# Side-chain replacements in a nanobody against a phage tail protein

The target is a phage tail protein, or possibly one domain of it: MQDIIFNWIRGDDEAETLVFTEENGEPLDFTGSRFDCDIVPFGSTSEKIHLSTDNQGILISGNEVSLIIAHEQTENVTWKEARFDLQQTTPDGKIKTWCNGKVRLQHDITRRV

The starting nanobody, numbered sequentially along its chain, is: EVQVVESGGGLVQPGGSLRLSCAASGFPAGSRIATLAWYRQAPGNQHERVAIIVIDDYTLYPDSVKGRFTISRDNAKNTGYLQMNSLKSEDTAVYYCARGGPRGGGYLLEYYWGQGTQVTVSS

Structure prediction before any mutation:
């Protein structure tokens, strides 16, 4: 499983796109699936961020998945590193974890007043 | 080989406009631009992302350029764009395009970068 690293700035709006393919060349189409992604700080679950297709934190199109982070979700956090995975629930209820990785969060110098 | 080339930079007066282009070649036929981003770097500064476009043409801009810059893409031409309006002296920088490319057997986009195009805003 590839080790993904996202480098974000605390308090910025962020977006990341992942594109998935099967090694056997079969078409992937995530239409109708639900996706969930927990971003969990090392050493604490109280500041976790949950993204999903239900809360518009995840967009899907064919074999593409975009993670959408609003600035409010990170602007007041204290952590600098978190782990995450990306999980699909198919329309028939099967569960698959597609990837995992880390978020490295640079704390912003400029603070909004 | 995959190549990404920025163009459209130059010297412009404050309040002026420029349109940058990001042309890509060497991608497999039928490839689409899954994501596209524009970064800039002025001397002595870190890289700053000034625009990104992802699925469903969802876009993000930092406050410093929001309302003035517009990112777009044309998958048929394998080309991305950055329209820069109401330019200010602080927009002076080298602008870089980061184009997400296809990768077989993977789930992480590889980004392909151009060498940059200079934008200078000077009265």
């Amino acid at each position: 499983m590839q080790d993904i690293i996202f480098n974000w700035i605390r308090g910025d709006d962020e977006a990341e796109t992942l594109v998935f393919t099967e090694e056997n060349g079969e078409p992937l189409d995530f239409t109708g699936s639900r996706f969930d992604c927990d971003i969990v700080p090392f050493g604490s679950t109280s500041e976790k961020i949950h993204l999903s297709t239900d809360n518009q934190g995840i967009l899907i199109s064919g074999n593409e998945v975009s993670l959408i982070i609003a600035h409010e979700q990170t602007e007041n956090v204290t952590w600098k590193e978190a782990r995450f995975d990306l999980q699909q629930t198919t329309p028939d209820g099967k569960i698959k974890t597609w990837c995992n990785g880390k978020v490295r969060l640079q704390h912003d110098i400029t603070r909004r007043v | 080989e995959v190549q990404v080339v920025e163009s459209g930079g130059g010297l412009v007066q404050p309040g002026g406009s420029l349109r940058l282009s990001c042309a890509a070649s060497g991608f497999p036929a039928g490839s689409r631009i899954a994501t596209l981003a524009w970064y800039r770097q002025a001397p002595g500064n870190q890289h700053e992302r000034v625009a990104i476009i992802v699925i469903d043409d969802y876009t993000l801009y930092p406050d410093s350029v929001k309302g003035r810059f517009t990112i777009s893409r044309d998958n048929a031409k394998n080309t991305g764009y950055l329209q820069m309006n109401s330019l200010k002296s602080e927009d002076t920088a080298v602008y870089y395009c980061a184009r997400g490319g296809p990768r077989g057997g993977g789930y992480l986009l590889e980004y392909y970068w151009g060498q940059g195009t200079q934008v200078t805003v000077s009265s």

All structures and binding effects described here come from a structure prediction model, and none is a laboratory measurement.

## Asp56→Leu

What happens when leucine takes the place of Asp56 in the binder's CDR2 loop?

Predicted affinity rises. The aspartate has no lasting contact with the target, whereas the leucine rests against target Ser61. An uncharged side chain probably settles there more easily than a carboxylate, which is costly to pull out of water. This candidate becomes the reference, the best design so far, on which further replacements are made and judged.

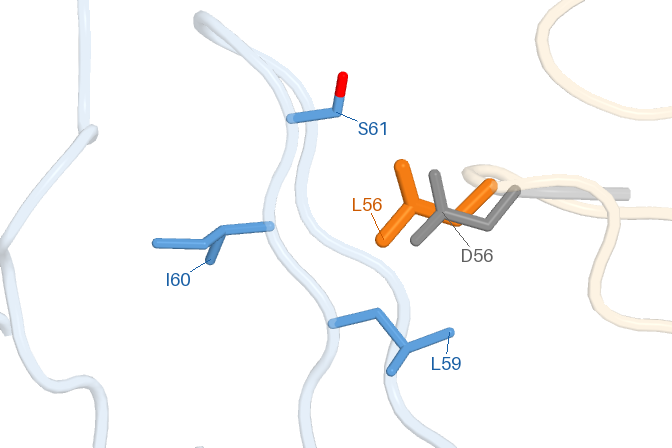
Asp56→Leu, with the old side chain in gray, the new one in orange, and target Leu59, Ile60 and Ser61 in blue. Only one of the repeated predictions is pictured each time, with dashes for its possible hydrogen bonds; a bond that most other predictions lack is treated as absent in the text.

## Val54→Thr + Ile55→Val

How does CDR2 fare with a hydroxyl at position 54 and a shorter side chain at 55?

The candidate is predicted to bind worse, so the reference stands. Val54 lies against target Ser66, while threonine hydrogen-bonds to target Thr17 and Ser66. Ile55 covers a patch of target strands formed by Leu59, Ile60, Ser61, Glu64, Val65 and Ser66. Valine here misses Ile60 and Val65, although binder Ala34 now meets target Glu64. The new hydrogen bonds may not repay the lost packing, but the two replacements cannot be judged separately.

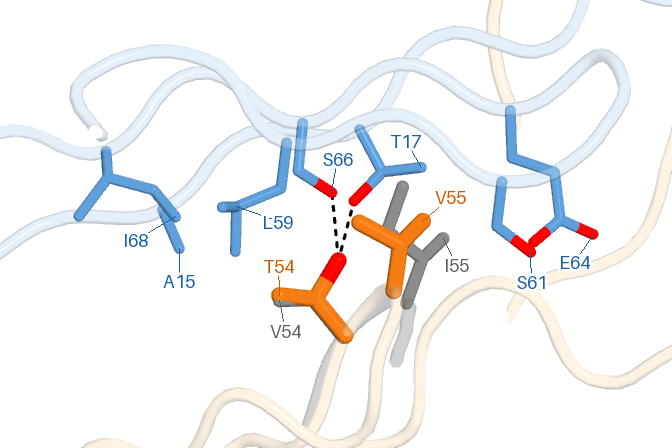
Val54→Thr + Ile55→Val among target residues including Thr17, Leu59, Glu64 and Ser66.

## Ile55→Pro

What does proline do at position 55?

It is predicted to be strongly deleterious and is dropped. Of isoleucine's broad patch on the target, proline keeps only Glu64, and it adds target Thr17. Its ring has little reach and restricts the backbone, either of which could keep the loop from lying across the strands.

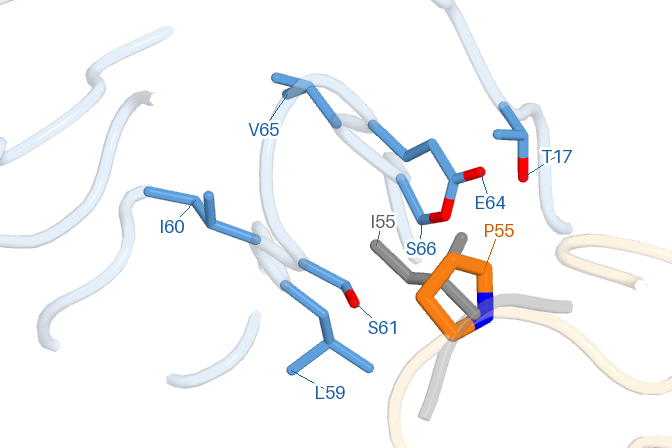
Ile55→Pro with target Thr17, Leu59 to Ser61 and Glu64 to Ser66.

## Leu109→Tyr

How does an aromatic ring compare with leucine at position 109 in CDR3?

The replacement is predicted to be neutral, and leucine stays. Both side chains lean on target Thr17 and Val19, so there seems to be room for the ring. Nearby, binder Tyr107 loses its backbone hydrogen bond with target Val19, and binder Leu108 leaves target Leu18. The contacts do not explain why these losses cost so little.

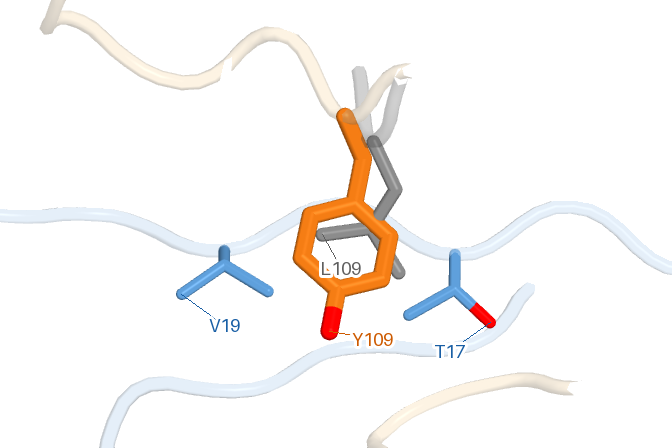
Leu109→Tyr beside target Thr17 and Val19.

## Val54→Tyr

What if tyrosine goes in at position 54 instead?

By the model, this candidate is far less likely to bind, and it is set aside. Valine sits against target Ser66, but with tyrosine the nanobody cannot be placed reliably on the target. The ring may be too large for the space, though there is no dependable structure to confirm it.

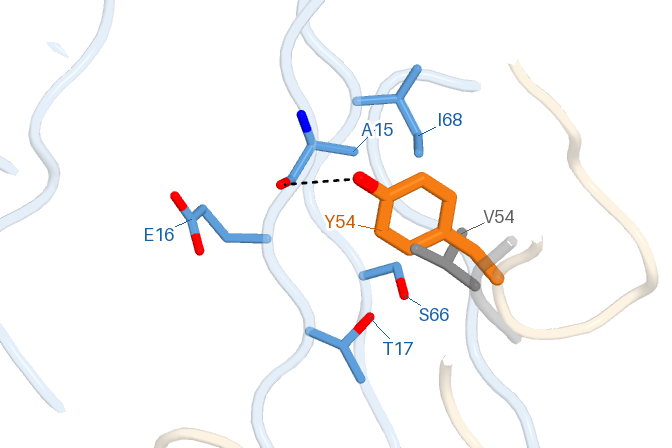
Val54→Tyr with target Ala15, Glu16, Thr17, Ser66 and Ile68.

## Ile55→Arg

How does position 55 respond to a long, positively charged side chain?

Predicted affinity falls sharply, and the reference keeps isoleucine. Its close fit over the target strands gives way to an uncertain binding arrangement. Although the patch includes the acidic target Glu64, arginine is probably too long and too polar to lie over target Leu59 and Val65.

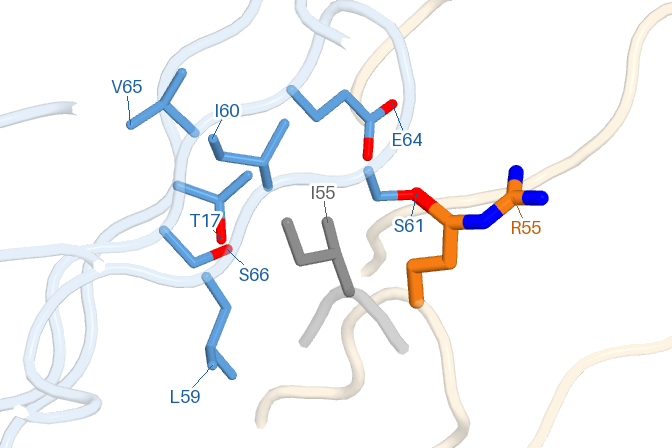
Ile55→Arg shown with target residues including Leu59, Glu64 and Val65.

## Tyr58→Arg

And what does arginine do further along CDR2, in place of Tyr58?

Predicted affinity hardly moves, so tyrosine is retained. Arginine touches target Leu59 and Ile68 just as the ring does. Its hydrocarbon stem can plausibly cover these nonpolar residues while the charged tip stays in water.

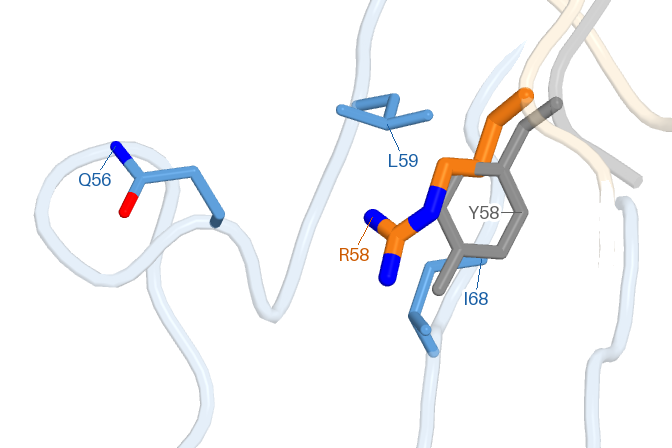
Tyr58→Arg near target Gln56, Leu59 and Ile68.

## Ile55→Met

What follows when position 55 stays nonpolar but loses its branch?

The candidate comes out behind in the prediction and is not kept. Methionine reaches the same target residues as isoleucine, but binder Val54 loses its contact with target Ser66. Shape seems to matter as well as hydrophobicity: a longer, more flexible chain costs more to hold still and may displace its neighbor.

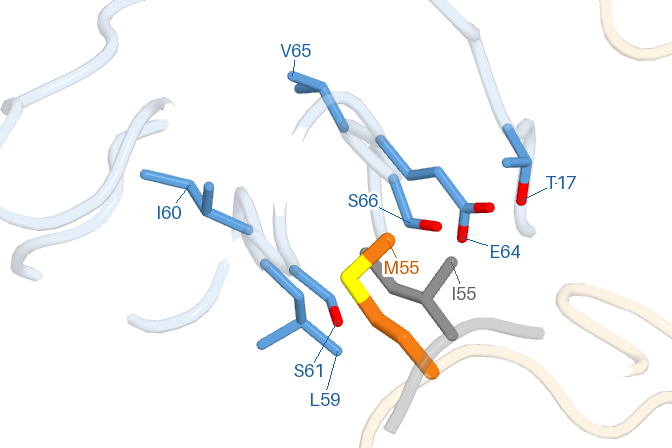
Ile55→Met with target Thr17, Leu59 to Ser61 and Glu64 to Ser66.

## Ile55→Phe

How does a nonpolar ring fare at the same position?

Phenylalanine is predicted to be highly deleterious, leaving the reference unchanged. Isoleucine spans the target strands, whereas this candidate has no trustworthy placement from which to read contacts. A rigid ring is likely too bulky for the site.

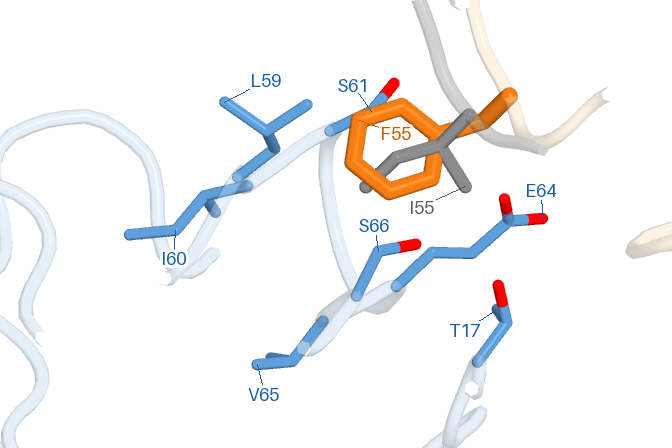
Ile55→Phe shown with target residues including Leu59, Ser61 and Ser66.

## Arg32→Asn + Ile55→Phe

What if that phenylalanine is paired with asparagine at position 32 in CDR1?

The pair is predicted to bind far worse than the reference and is discarded. Arg32 forms a salt bridge with target Glu64, which neutral asparagine cannot make, and again the model finds no convincing complex. Phenylalanine alone already causes a large drop, so this says little about Arg32.

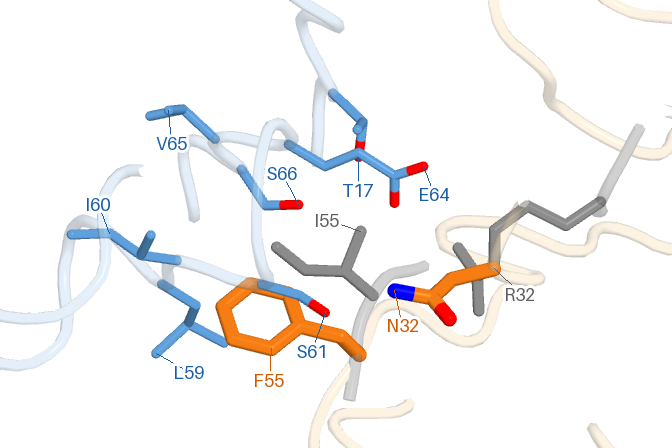
Arg32→Asn + Ile55→Phe with target residues including Leu59, Glu64 and Ser66.

## Tyr107→Pro

What is the effect of proline at position 107 in CDR3?

It is predicted to be beneficial, and this candidate becomes the reference. Tyrosine contacts target Ile4, Phe20 and Cys99. Proline gives up Cys99, keeps the others and adds target Gln2 and Leu18, while the backbone hydrogen bond with target Val19 persists. The compact ring may nestle into this largely nonpolar spot and hold the loop in a shape suited to that bond.

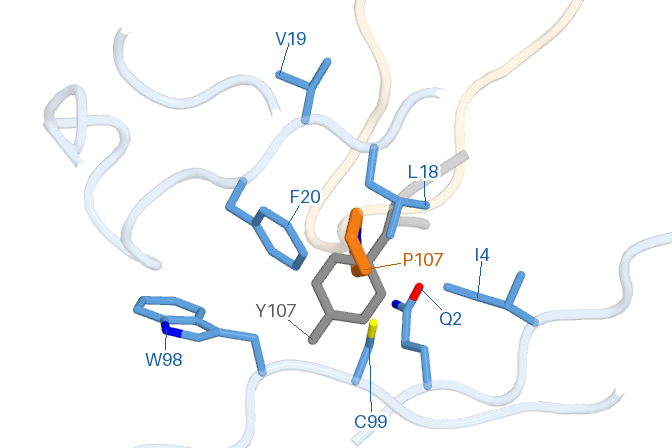
Tyr107→Pro among target Gln2, Ile4, Leu18, Val19, Phe20, Trp98 and Cys99.

## Pro107→Met

How does flexible methionine compare with that proline?

Predicted affinity falls, so proline stays. Methionine preserves the backbone bond to target Val19 and touches target Phe20 and Cys99, but loses target Gln2, Ile4 and Leu18. Elsewhere, binder Ile55 gains a contact with target Ser61. Both methionine and tyrosine reach Cys99 and trail proline, suggesting that compactness or rigidity counts for more here than reach.

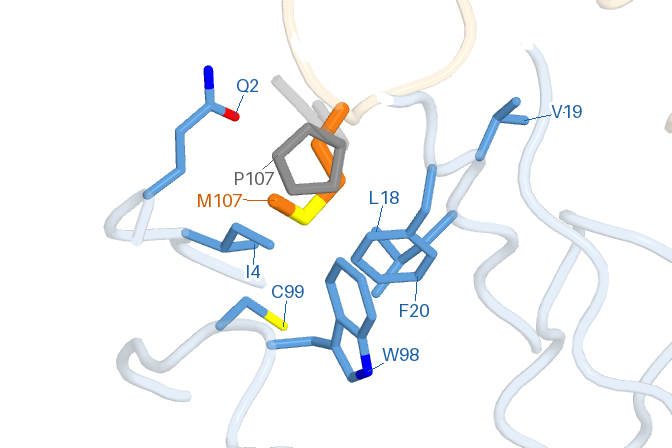
Pro107→Met with target residues including Ile4, Val19, Phe20 and Cys99.

## Ile55→Val + Arg103→Lys

What comes of two conservative replacements, one in CDR2 and one in CDR3?

This candidate comes out ahead in the prediction, and both replacements enter the reference. Val55 covers all of isoleucine's target contacts plus Ser61, and adds a hydrogen bond to target Ser66 involving the backbone. Binder Ala34 also meets target Glu64. Arg103 only grazes target Val19, Phe20 and Thr21, and lysine has no persistent contact.

The visible gains cluster around valine, but neither replacement is tested alone. Valine also appears in the earlier, lower-ranked pair with Thr54, so its value may depend on the surrounding residues.

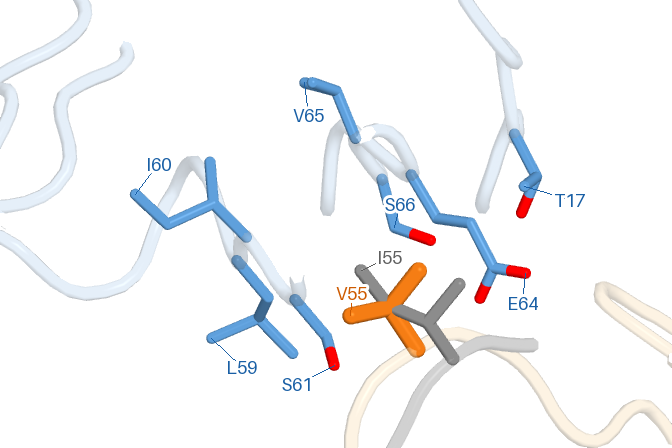
Ile55→Val with target Thr17, Leu59 to Ser61 and Glu64 to Ser66.

## Val54→Tyr + Leu56→Arg

What happens when both neighbors of binder Val55 grow larger?

The model makes binding much less likely, and neither replacement is kept. Val54 touches target Ala15 and Ser66, while tyrosine leaves Ser66, rests on Ala15 and hydrogen-bonds to its backbone. Leu56 now lies against target Leu59, and arginine extends that contact to target Ile60. Binder Val55 loses target Val65, and binder Thr35 trades packing for a hydrogen bond with target Thr17. Tyrosine is the likelier cause, given its earlier result alone, while arginine's share is unknown.

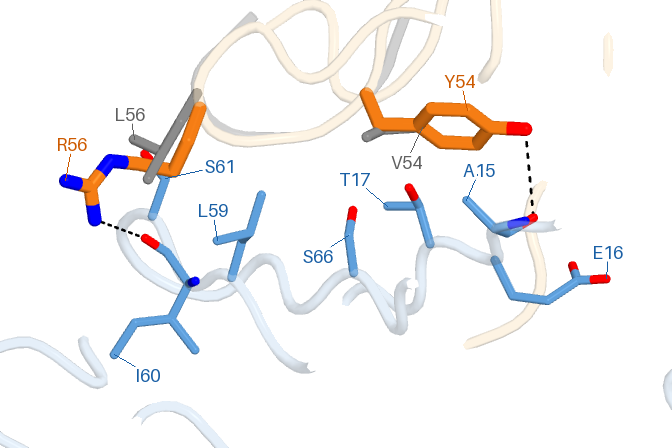
Val54→Tyr + Leu56→Arg among target residues including Ala15, Leu59, Ile60 and Ser66.

## Tyr58→Trp + Leu109→Pro

How does a larger ring at position 58 combine with proline at 109?

Predicted affinity drops steeply, and the reference holds. Tryptophan keeps tyrosine's contacts with target Leu59 and Ile68, but proline only brushes target Thr17 and Val19, where leucine fits closely. Binder Pro107 gains target Ile4, while binder Thr35 and Val55 lose their packing against target Thr17 and Val65, respectively. Poorer coverage at 109 is a plausible cause, although tryptophan may contribute.

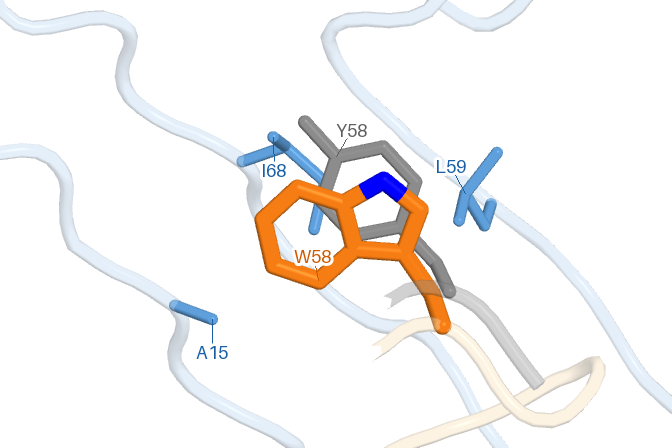
Tyr58→Trp beside target Ala15, Leu59 and Ile68.

## Arg32→Lys + Ile52→Met

What results from exchanging one basic residue for another in CDR1, and one nonpolar residue for another in CDR2?

The two designs are about level in the prediction, so the reference remains. Lysine preserves the salt bridge with target Glu64, and Met52, like isoleucine, scarcely reaches target Ala15. Binder Pro102 gains a contact with target Val19, while binder Ala34, Thr35 and Val55 lose theirs with target Glu64, Thr17 and Val65, respectively. Keeping the charge pair may be why these shifts matter little.

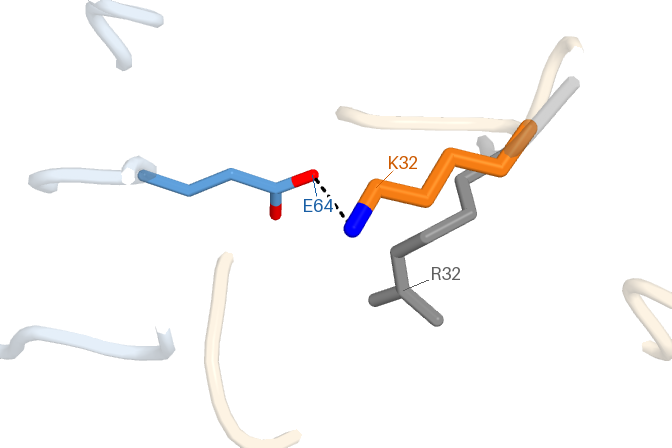
Arg32→Lys next to target Glu64.

## Gly106→Met + Leu109→Gln

How does CDR3 respond to a side chain at position 106 and an amide at 109?

The combination is predicted to be severely deleterious and is not adopted. Gly106 skims target Val19 and Leu109 lies on target Thr17 and Val19, but neither new residue keeps a stable contact. Binder Ala34 loses target Glu64, binder Val55 loses target Ile60, and binder Thr35 switches from packing to hydrogen bonding with target Thr17. Glutamine may prefer water to this surface, or the loop may need glycine's flexibility, and the pair cannot distinguish these explanations.

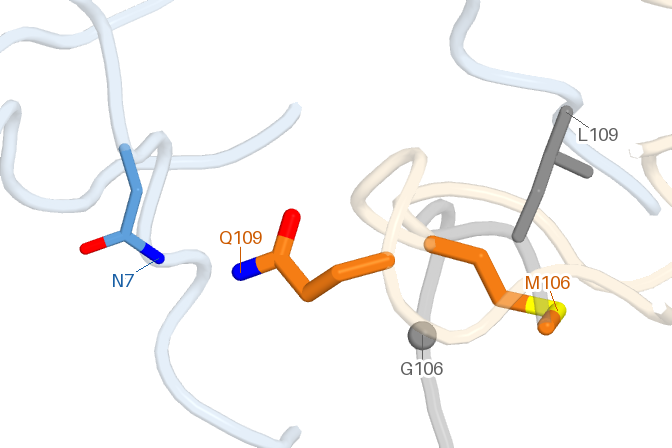
Gly106→Met + Leu109→Gln, with the old binder laid onto the new pose and target Asn7 drawn.

## Ile55→Val + Leu at 56 + Lys at 103 + Pro at 107, together

The best design overall carries Ile55→Val + Asp56→Leu + Arg103→Lys + Tyr107→Pro. It is predicted to bind far better than the starting nanobody, and its interface is modelled with confidence.

Its sequence is: EVQVVESGGGLVQPGGSLRLSCAASGFPAGSRIATLAWYRQAPGNQHERVAIIVVLDYTLYPDSVKGRFTISRDNAKNTGYLQMNSLKSEDTAVYYCARGGPKGGGPLLEYYWGQGTQVTVSS

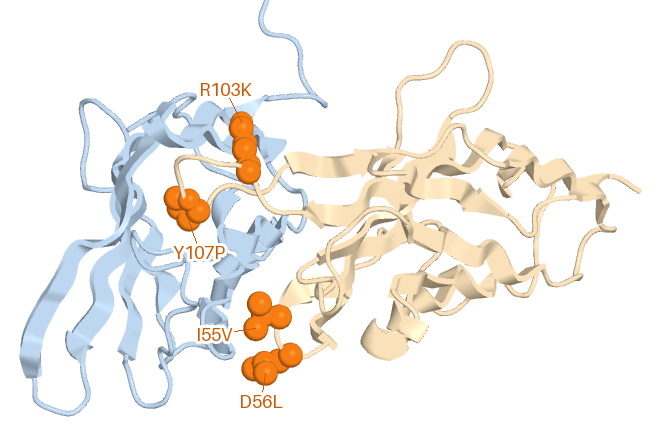
The whole final complex, with the target in pale blue, the binder in pale orange and side chains that differ from the start as orange spheres.

## What this target wants from a binder

The predictions favor compact, nonpolar CDR2 side chains laid across the target's strands. Binder position 55 covers target Leu59 to Ser61 and Glu64 to Ser66, and does best with branched valine or isoleucine. Valine is favored at 54, and leucine over aspartate at 56. Position 58 accepts tyrosine or arginine against target Leu59 and Ile68.

In CDR3, the model prefers proline at 107, against target Leu18 and Phe20 and with a backbone hydrogen bond to target Val19. Leucine or tyrosine at 109 covers target Thr17 and Val19. A basic residue at binder position 32 pairs with target Glu64. Binder Arg49 and Leu60 meet target Asp13 and Glu14, and binder Leu108 meets target Ile4, though these positions are never varied.

The predictions argue against tyrosine at binder position 54, against proline, arginine or phenylalanine at 55, and less strongly against methionine at 55 or 107. Proline and glutamine at 109 also look risky, although each is seen only alongside another replacement.